User: The target is a ribbon-helix-helix domain-containing protein from unclassified Tardiphaga, and the binder is an antibody Fv, numbered sequentially along each chain (H: heavy, L: light).
Target sequence: MEKHAVKKRSVVVSGRRTSVSLEDRFWDSLRTIAEAEGKTIGVFVSEIHARGDAVNLSSAIRISILDYVQQKGFDQWRNAMRSPAAVAGAPN
Starting VH and VL: VH: EVQLVESGPALVKPTQTLTLTCSFSGFDPDSKDLGISWIRQPPGKALEWLALIATNYDSTYITYSSSLKTRLTISKDTSKSQVVLTMTNMDPVDTATYYCARIFALGNLLLAMFYLWGRGTLVTVSS VL: QPVLTQPPSASGTPGQRVTISCSGSSSNIGAFSVSWYQQVPGTAPKLLIYGNSDRQSGVPDRFSGSKSATSASLAISGLQSEDEADYYCAALDNSVDLTIVFGGGTKLTVL

Structure prediction before any mutation:
Amino acid sequence: MEKHAVKKRSVVVSGRRTSVSLEDRFWDSLRTIAEAEGKTIGVFVSEIHARGDAVNLSSAIRISILDYVQQKGFDQWRNAMRSPAAVAGAPN
Amino acid sequence: EVQLVESGPALVKPTQTLTLTCSFSGFDPDSKDLGISWIRQPPGKALEWLALIATNYDSTYITYSSSLKTRLTISKDTSKSQVVLTMTNMDPVDTATYYCARIFALGNLLLAMFYLWGRGTLVTVSS
Amino acid sequence: QPVLTQPPSASGTPGQRVTISCSGSSSNIGAFSVSWYQQVPGTAPKLLIYGNSDRQSGVPDRFSGSKSATSASLAISGLQSEDEADYYCAALDNSVDLTIVFGGGTKLTVL
């Protein structure tokens, strides 16, 4: 399977089962963020859905993950720019 | 339901090596984004961070307490859904409750955010 | 000695507001976000605040966090008897290697 293949996922949104189409990396990110915030995936997705701005739910989820990483990662990126080995030191 | 459970010996003699295991369930241990840390607490004293292991799609990152790094090794056993900590040359001052905790790690983003803790295991170091 | 400095104790009466400080440096709080933990004696710590000011799910909104320069603060308004616990701050630190540091803890007594 392609590692970026889109897969259909079942979630419960506001009491109704629905499906979203997400690549594994986005699905794993969604799960990680929800878990870290003490929420189920369904609760977190319902909050994203309630914003009501997105054309579709899968797109809304991807954008929400991107915004989360950008907001939380901004200071870490700044400090990596000050560190001599931050970019070159990626372990294998 | 996500859970972490520490296991290991309750009693260790001075100079011996301590091996602790953090077993986790209720989440996919093969997920590419996993962060696990060890923290200890001597009786009646403050929390002291020991080590972390964080994995993502391309790499594994490991870091240790600066003062203890020569005595510590952390590793992940993917086949058993476990993270293992070893600490060499144990001394009575190392008597503490040892916790494993899940730390936020998402790609290259690491936050000092320990959002899930095991119940802890008391390790006594005594002759 | 802990890298992050907290007062060893704090106290208040029910209904009051109590603030717990966490003092660090440019290599930790000055560069990275702060988190706060509550520990009831005999139990594991519980995450209250992360990202300086974000509350974990299930934490009452009378708990709030803030950060200015190299110091952070946890505020508890409307103090209740169940708030009696030890409180710890934590942050990343990059003074040598990238590591994590905790404060020394603050014992909060509700009078």
Structures and outcomes alike are computed, not measured: each effect on binding is a call based on how a structure prediction model rated the interface. What does the variant H:Y115R/L:S26D do, with one mutation in CDR-H3 and one in CDR-L1?

Expert: It is predicted to diminish binding, so the starting design stays the current lead. There, H:Y115 packs against target E35 and A36, while L:S26 has no steady contact. The model doesn't settle on a placement for either new residue. Arginine could in principle pair with E35, so charge alone doesn't explain the result; losing the tyrosine ring against A36 may matter. The two mutations can't be separated.

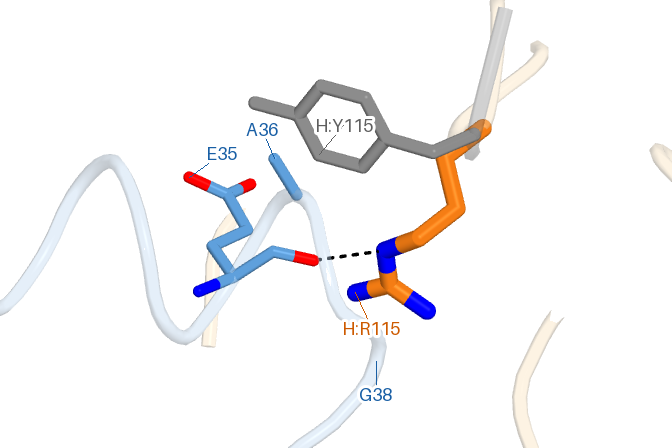
H:Y115R, with the old side chain in gray, the new one in orange and target residues E35, A36 and G38 in blue. Each close-up shows one of several predicted models, with close polar atoms joined by dashes; a bond that most other predictions lack is treated as absent in the text.

User: Next, H:L110Q/L:S57Y, in CDR-H3 and CDR-L2?

Expert: This variant comes out behind in the prediction, and the lead is unchanged. H:L110 uses its backbone to hydrogen-bond target Q76, and L:S57 sits against G38. Neither replacement gets a reliable position in the model. Tyrosine is much larger than serine and may crowd the G38 loop, but the glutamine could equally be at fault.

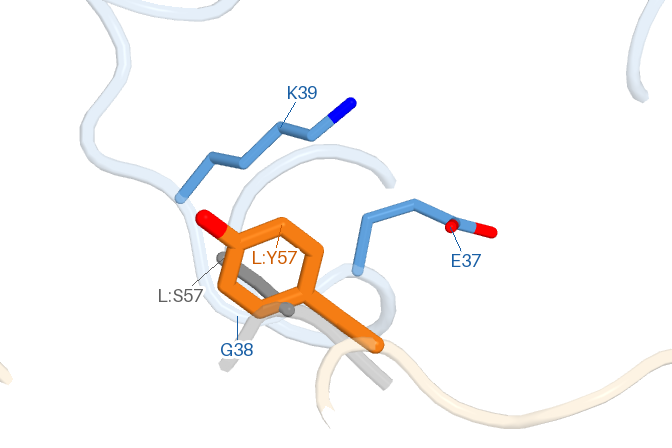
L:S57Y beside target residues E37, G38 and K39.

User: What about H:S59Y alone, in CDR-H2?

Expert: Predicted affinity hardly moves, so the mutation isn't carried forward. S59 has no steady target contact. Y59 reaches the target's tail, packing on G89, A90 and P91, with a backbone hydrogen bond to N92. H:N56, H:D58 and H:T60 also gain hydrogen bonds there. More contacts don't mean a better prediction; perhaps this stretch of small residues near the chain end offers little to grip.

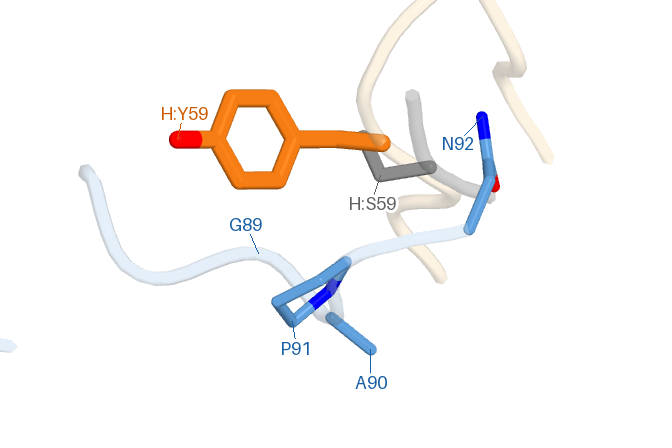
H:S59Y near target residues G89, A90, P91 and N92.

User: And L:Q56R, a single mutation in CDR-L2?

Expert: The modelled interaction gets stronger, and L:Q56R joins the current lead. Q56 packs on target E37, and its side chain hydrogen-bonds the backbone of A36. R56 keeps both contacts and adds a hydrogen bond to the backbone of E35. Arginine's length and positive charge probably suit a spot flanked by E35 and E37. Since this is the only mutation, the predicted gain belongs to it.

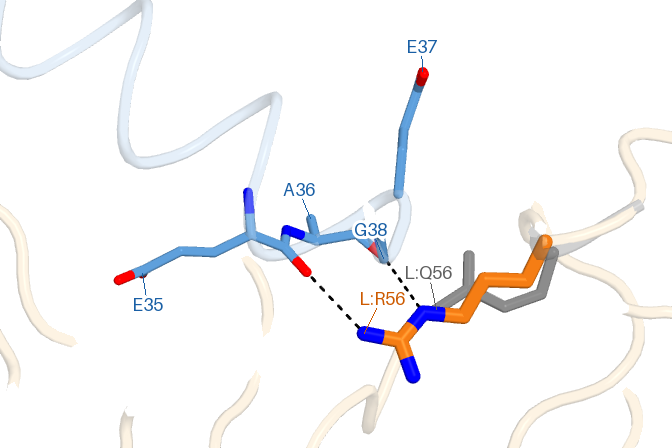
L:Q56R with target residues E35, A36, E37 and G38.

User: Now H:N108G/L:R56Q, which puts the original glutamine back at L:56 and alters CDR-H3?

Expert: Predicted affinity falls, and the lead keeps R56. Q56 returns to its earlier contacts, without the bond to E35's backbone, and L:Y50 and L:S57 lose their packing on E37 and K39. At H:108, asparagine only grazes Q76 and A88, and glycine makes similarly faint contact with A88, G89 and A90. Losing arginine's charge near the acidic residues fits the drop, though N108G may contribute.

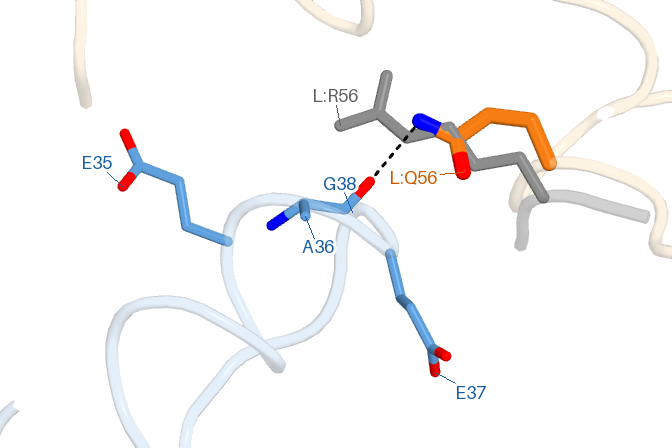
L:R56Q with target residues E35, A36, E37 and G38.

User: How does H:D30Y/H:Y57K fare, in CDR-H1 and CDR-H2?

Expert: It comes out level with the lead, which stays as it is. Residue 30 has no steady target contact before or after. Y57 packs on target R25, whereas K57 brings a second positive charge close to it. That should be unfavourable, yet the prediction shows no clear cost. The whole pose shifts, which may hide one.

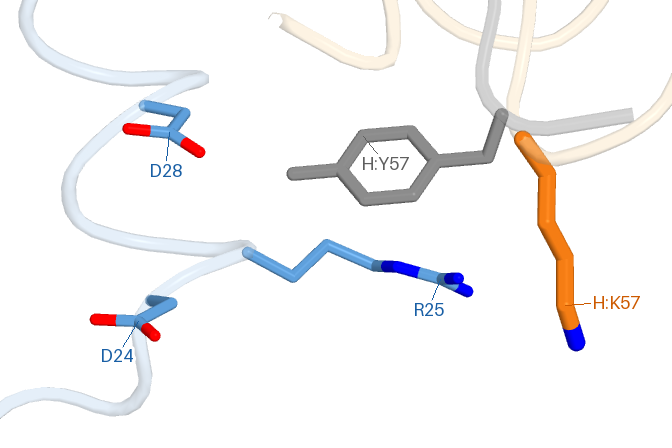
H:Y57K near target residues D24, R25 and D28.

User: H:L106E/L:N94M, in CDR-H3 and CDR-L3?

Expert: This one is predicted to destabilize the complex badly, and it is dropped. L106 packs on target S29, T32 and I33; L:N94 merely brushes A86. The model can't place either new side chain dependably. A likely reason is that glutamate puts a charge where leucine had been resting against I33, though the light-chain mutation came along too.

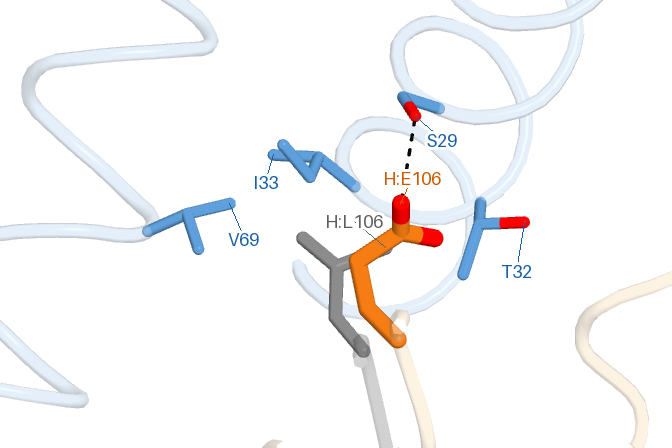
H:L106E with target residues S29, T32, I33 and V69.

User: What happens with L:Y50R, a single framework mutation?

Expert: Binding is predicted to diminish, so Y50 stays. The tyrosine hydrogen-bonds target E37 and packs on it. An arginine might be expected to pair with E37, but the model gives R50 no trustworthy position. The contacts therefore don't explain the loss; they show only that an opposite charge nearby isn't enough to replace this tyrosine.

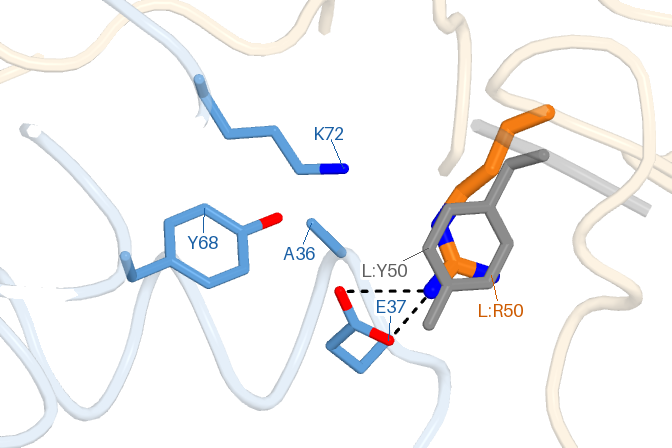
L:Y50R near target residues A36, E37, Y68 and K72.

User: Then H:L106I/H:N108F, both in CDR-H3?

Expert: The prediction is about even, and the lead doesn't change. I106 packs on S29, T32 and I33 just as leucine does, which fits a swap between two greasy side chains of equal size. F108 finds no steady partner, where N108 had touched Q76 and A88 lightly. Elsewhere, H:D58 gains a salt bridge with R25 and L:F32 packs on Q76, without a visible overall benefit.

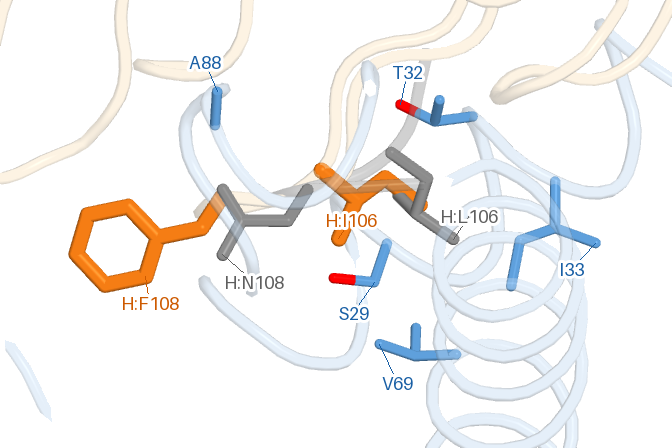
H:L106I and H:N108F with target residues S29, T32, I33, V69 and A88.

User: H:D58N/L:R56N, in CDR-H2 and CDR-L2?

Expert: It falls behind the lead in the prediction and isn't kept. R56 had bonded the backbone of E35 and A36 and packed on E37; N56 only grazes A36, probably because it is shorter and uncharged. L:Y50 and L:S57 also lose contacts with E37 and K39. D58 has no steady contact in the lead, and N58 just brushes P91. New salt bridges from H:D28 to target R31 and from L:K67 to D75 don't make up for the losses.

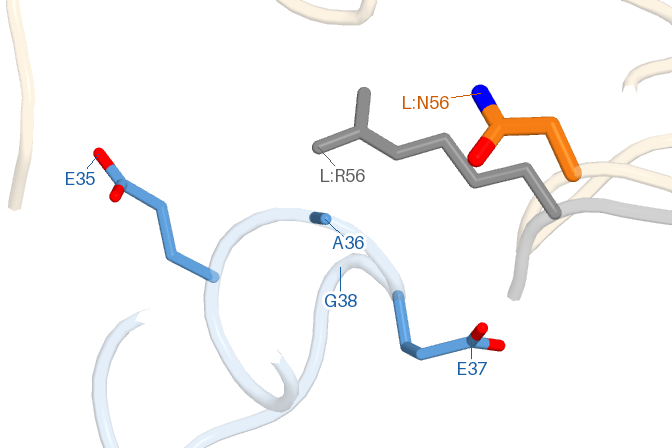
L:R56N with target residues E35, A36, E37 and G38.

User: What of L:L98I alone, in CDR-L3?

Expert: No real change is predicted, so L98 remains. Leucine lightly touches target A88, and isoleucine has no steady contact. With little contact to lose and two side chains so alike, a flat result is unsurprising. H:D28 gains a salt bridge with target R31, but that doesn't lift the prediction.

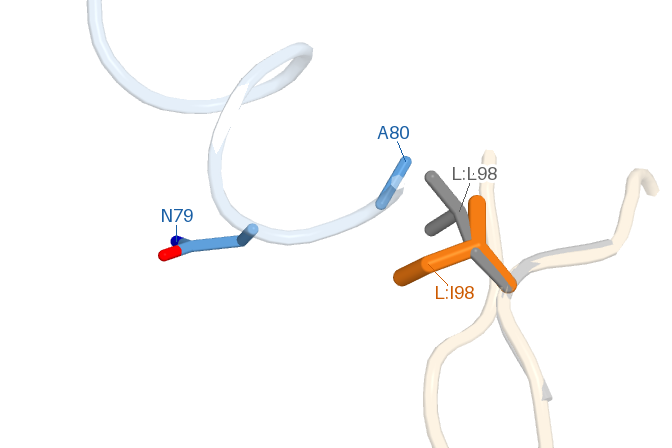
L:L98I near target residues N79 and A80, with the old binder laid onto the new pose.

User: Now a CDR-H1 pair, H:S31K/H:D33Y?

Expert: The pair is predicted to boost binding, and both mutations enter the current lead. S31 and D33 had only grazed target D28 and T32. K31 now forms a salt bridge with E35 and packs on T32, while Y33 packs on D28 and S29. H:D28 also pairs with target R31, and H:Y115 hydrogen-bonds E35. Adding a positive charge and removing a negative one plausibly suits a surface carrying D28 and E35. The credit is shared.

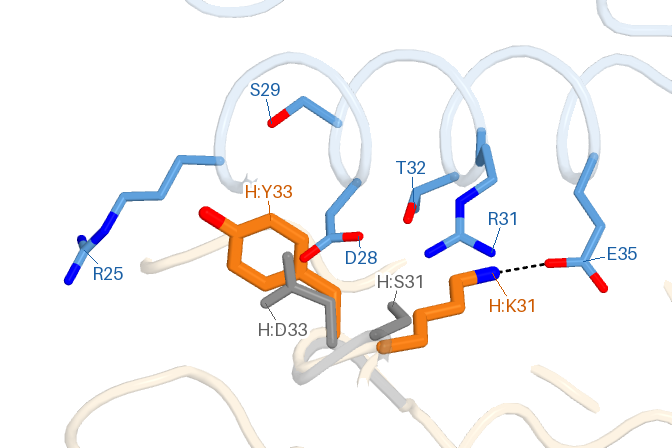
H:S31K and H:D33Y with target residues R25, D28, S29, R31, T32 and E35.

User: H:Y57K again, this time with H:L109F in CDR-H3?

Expert: Predicted affinity drops, and neither mutation is carried forward. Y57 packs on R25 and hydrogen-bonds D28; K57 has no steady contact, perhaps because R25 repels it. F109 seems to do well locally, packing on V69, K72 and G73 where leucine touched K72 alone. Y57K came out level in its earlier pairing, so its cost here is likely but not proven.

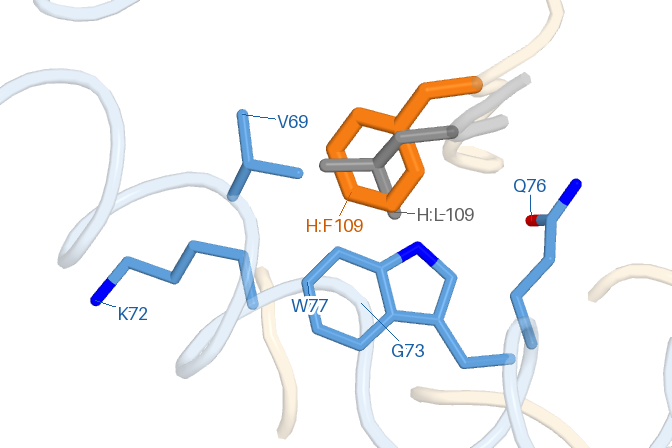
H:L109F with target residues V69, K72, G73, Q76 and W77.

User: Two more CDR-H3 mutations together, H:L106M/H:L111S?

Expert: This variant comes out ahead in the prediction and becomes the current lead. M106 keeps the packing on S29, T32 and I33. L111 had barely met K72, while S111 packs on F74. The pose also shifts: H:Y61 now packs on W77, H:F104 on F74, and H:N108 hydrogen-bonds Q76. Some contacts with I33, K72 and E37 are lost in exchange. The gain may come from engaging the aromatic W77 and F74, but neither mutation can be credited alone.

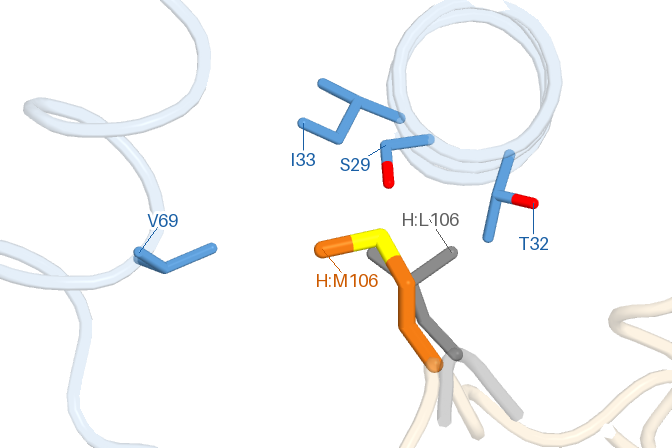
H:L106M with target residues S29, T32, I33 and V69.

User: H:K31S/L:R56Y, which restores the original serine at H:31?

Expert: The modelled interaction gets much weaker, and the lead stands. K31 now packs on target R31 and hydrogen-bonds T32; S31 has no steady contact. Y56 still packs on E37 and bonds backbone at A36 and G38, but no longer at E35. The pose moves, and H:K32 and H:Y57 lose bonds to the backbone or side chains of D28 and D24. Both mutations remove a positive charge near an acidic stretch, a plausible shared cause.

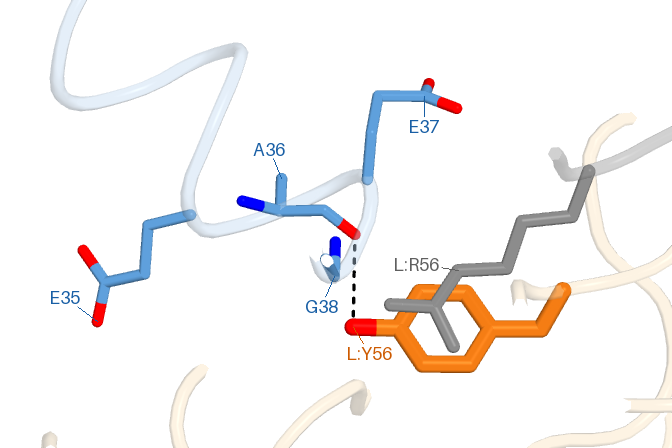
L:R56Y with target residues E35, A36, E37 and G38.

User: And H:Y61R/H:N108T, in CDR-H2 and CDR-H3?

Expert: It is predicted to weaken binding severely, so the lead is unchanged. Y61 packs on W77, and R61 has no steady contact. N108 hydrogen-bonds Q76 and the backbone of W77 and R78, while T108 only brushes Q76. H:F104 and H:L109 also leave F74 as the pose shifts. Losing an aromatic partner for W77 and a polar side chain that spans several bonds could each hurt; the pair doesn't say which matters more.

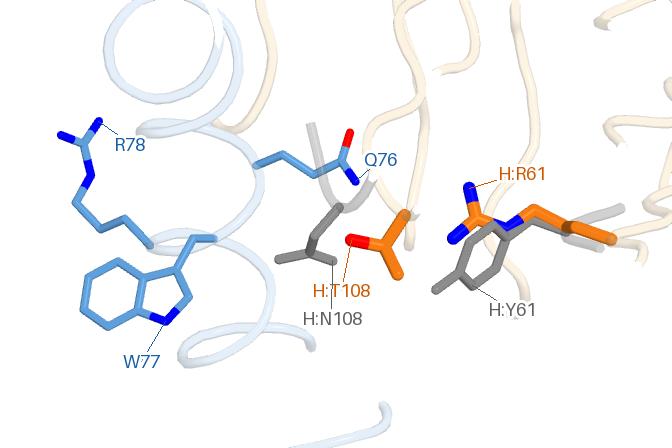
H:Y61R and H:N108T with target residues Q76, W77 and R78.

User: L:G51Q alone, in CDR-L2?

Expert: Predicted affinity rises, and L:G51Q is carried forward. Glycine barely met target G73. Q51's side chain hydrogen-bonds the backbone of K72 and packs on F74, and L:Y50 gains a hydrogen bond to K72. A few bonds and contacts at Y68, G73 and R78 disappear. The likely reason is simple: glycine has no side chain to offer, and glutamine adds one that is both long and polar.

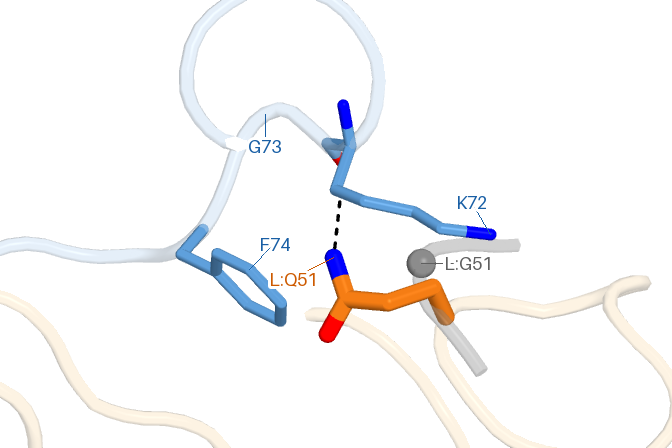
L:G51Q with target residues K72, G73 and F74.

User: Which design is best overall, and what does this target want from a binder?

Expert: The best is the latest lead, predicted to bind far better than the start. It carries H:S31K, H:D33Y, H:L106M, H:L111S, L:G51Q and L:Q56R.
Final VH and VL: VH: EVQLVESGPALVKPTQTLTLTCSFSGFDPDKKYLGISWIRQPPGKALEWLALIATNYDSTYITYSSSLKTRLTISKDTSKSQVVLTMTNMDPVDTATYYCARIFAMGNLLSAMFYLWGRGTLVTVSS VL: QPVLTQPPSASGTPGQRVTISCSGSSSNIGAFSVSWYQQVPGTAPKLLIYQNSDRRSGVPDRFSGSKSATSASLAISGLQSEDEADYYCAALDNSVDLTIVFGGGTKLTVL

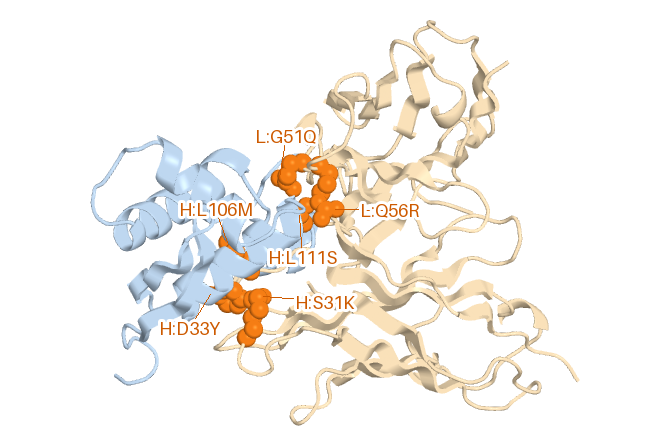
The whole final complex, with the target in pale blue, the binder in pale orange and the side chains that differ from the start as orange spheres.

The predictions favor three things. First, put positive, hydrogen-bonding side chains by the acidic stretch around E35 and E37. Arginine at L:56 is the clearest case: it helped alone, and every variant replacing it with glutamine, asparagine or tyrosine fell behind, though always with a second mutation. Lysine at H:31 fits the same pattern, but was only tested in pairs. Charge isn't a cure-all, since L:Y50R lost ground by itself.

Second, keep H:106 greasy. Leucine, isoleucine and methionine all pack on S29, T32 and I33, whereas the variant with glutamate there did very poorly.

Third, cover F74 and W77 while bonding the nearby backbone. L:Q51 does this at F74 and K72, with a predicted gain of its own. H:Y61 and H:N108 do it around W77, and changing both together was costly.

Tyrosines at L:50, H:57 and H:115 look worth keeping, with more doubt at the heavy-chain positions, because those were only changed in pairs and H:Y57K once made no difference. Avoid spending effort on the tail at G89 to N92: H:S59Y gained contacts there and no predicted affinity.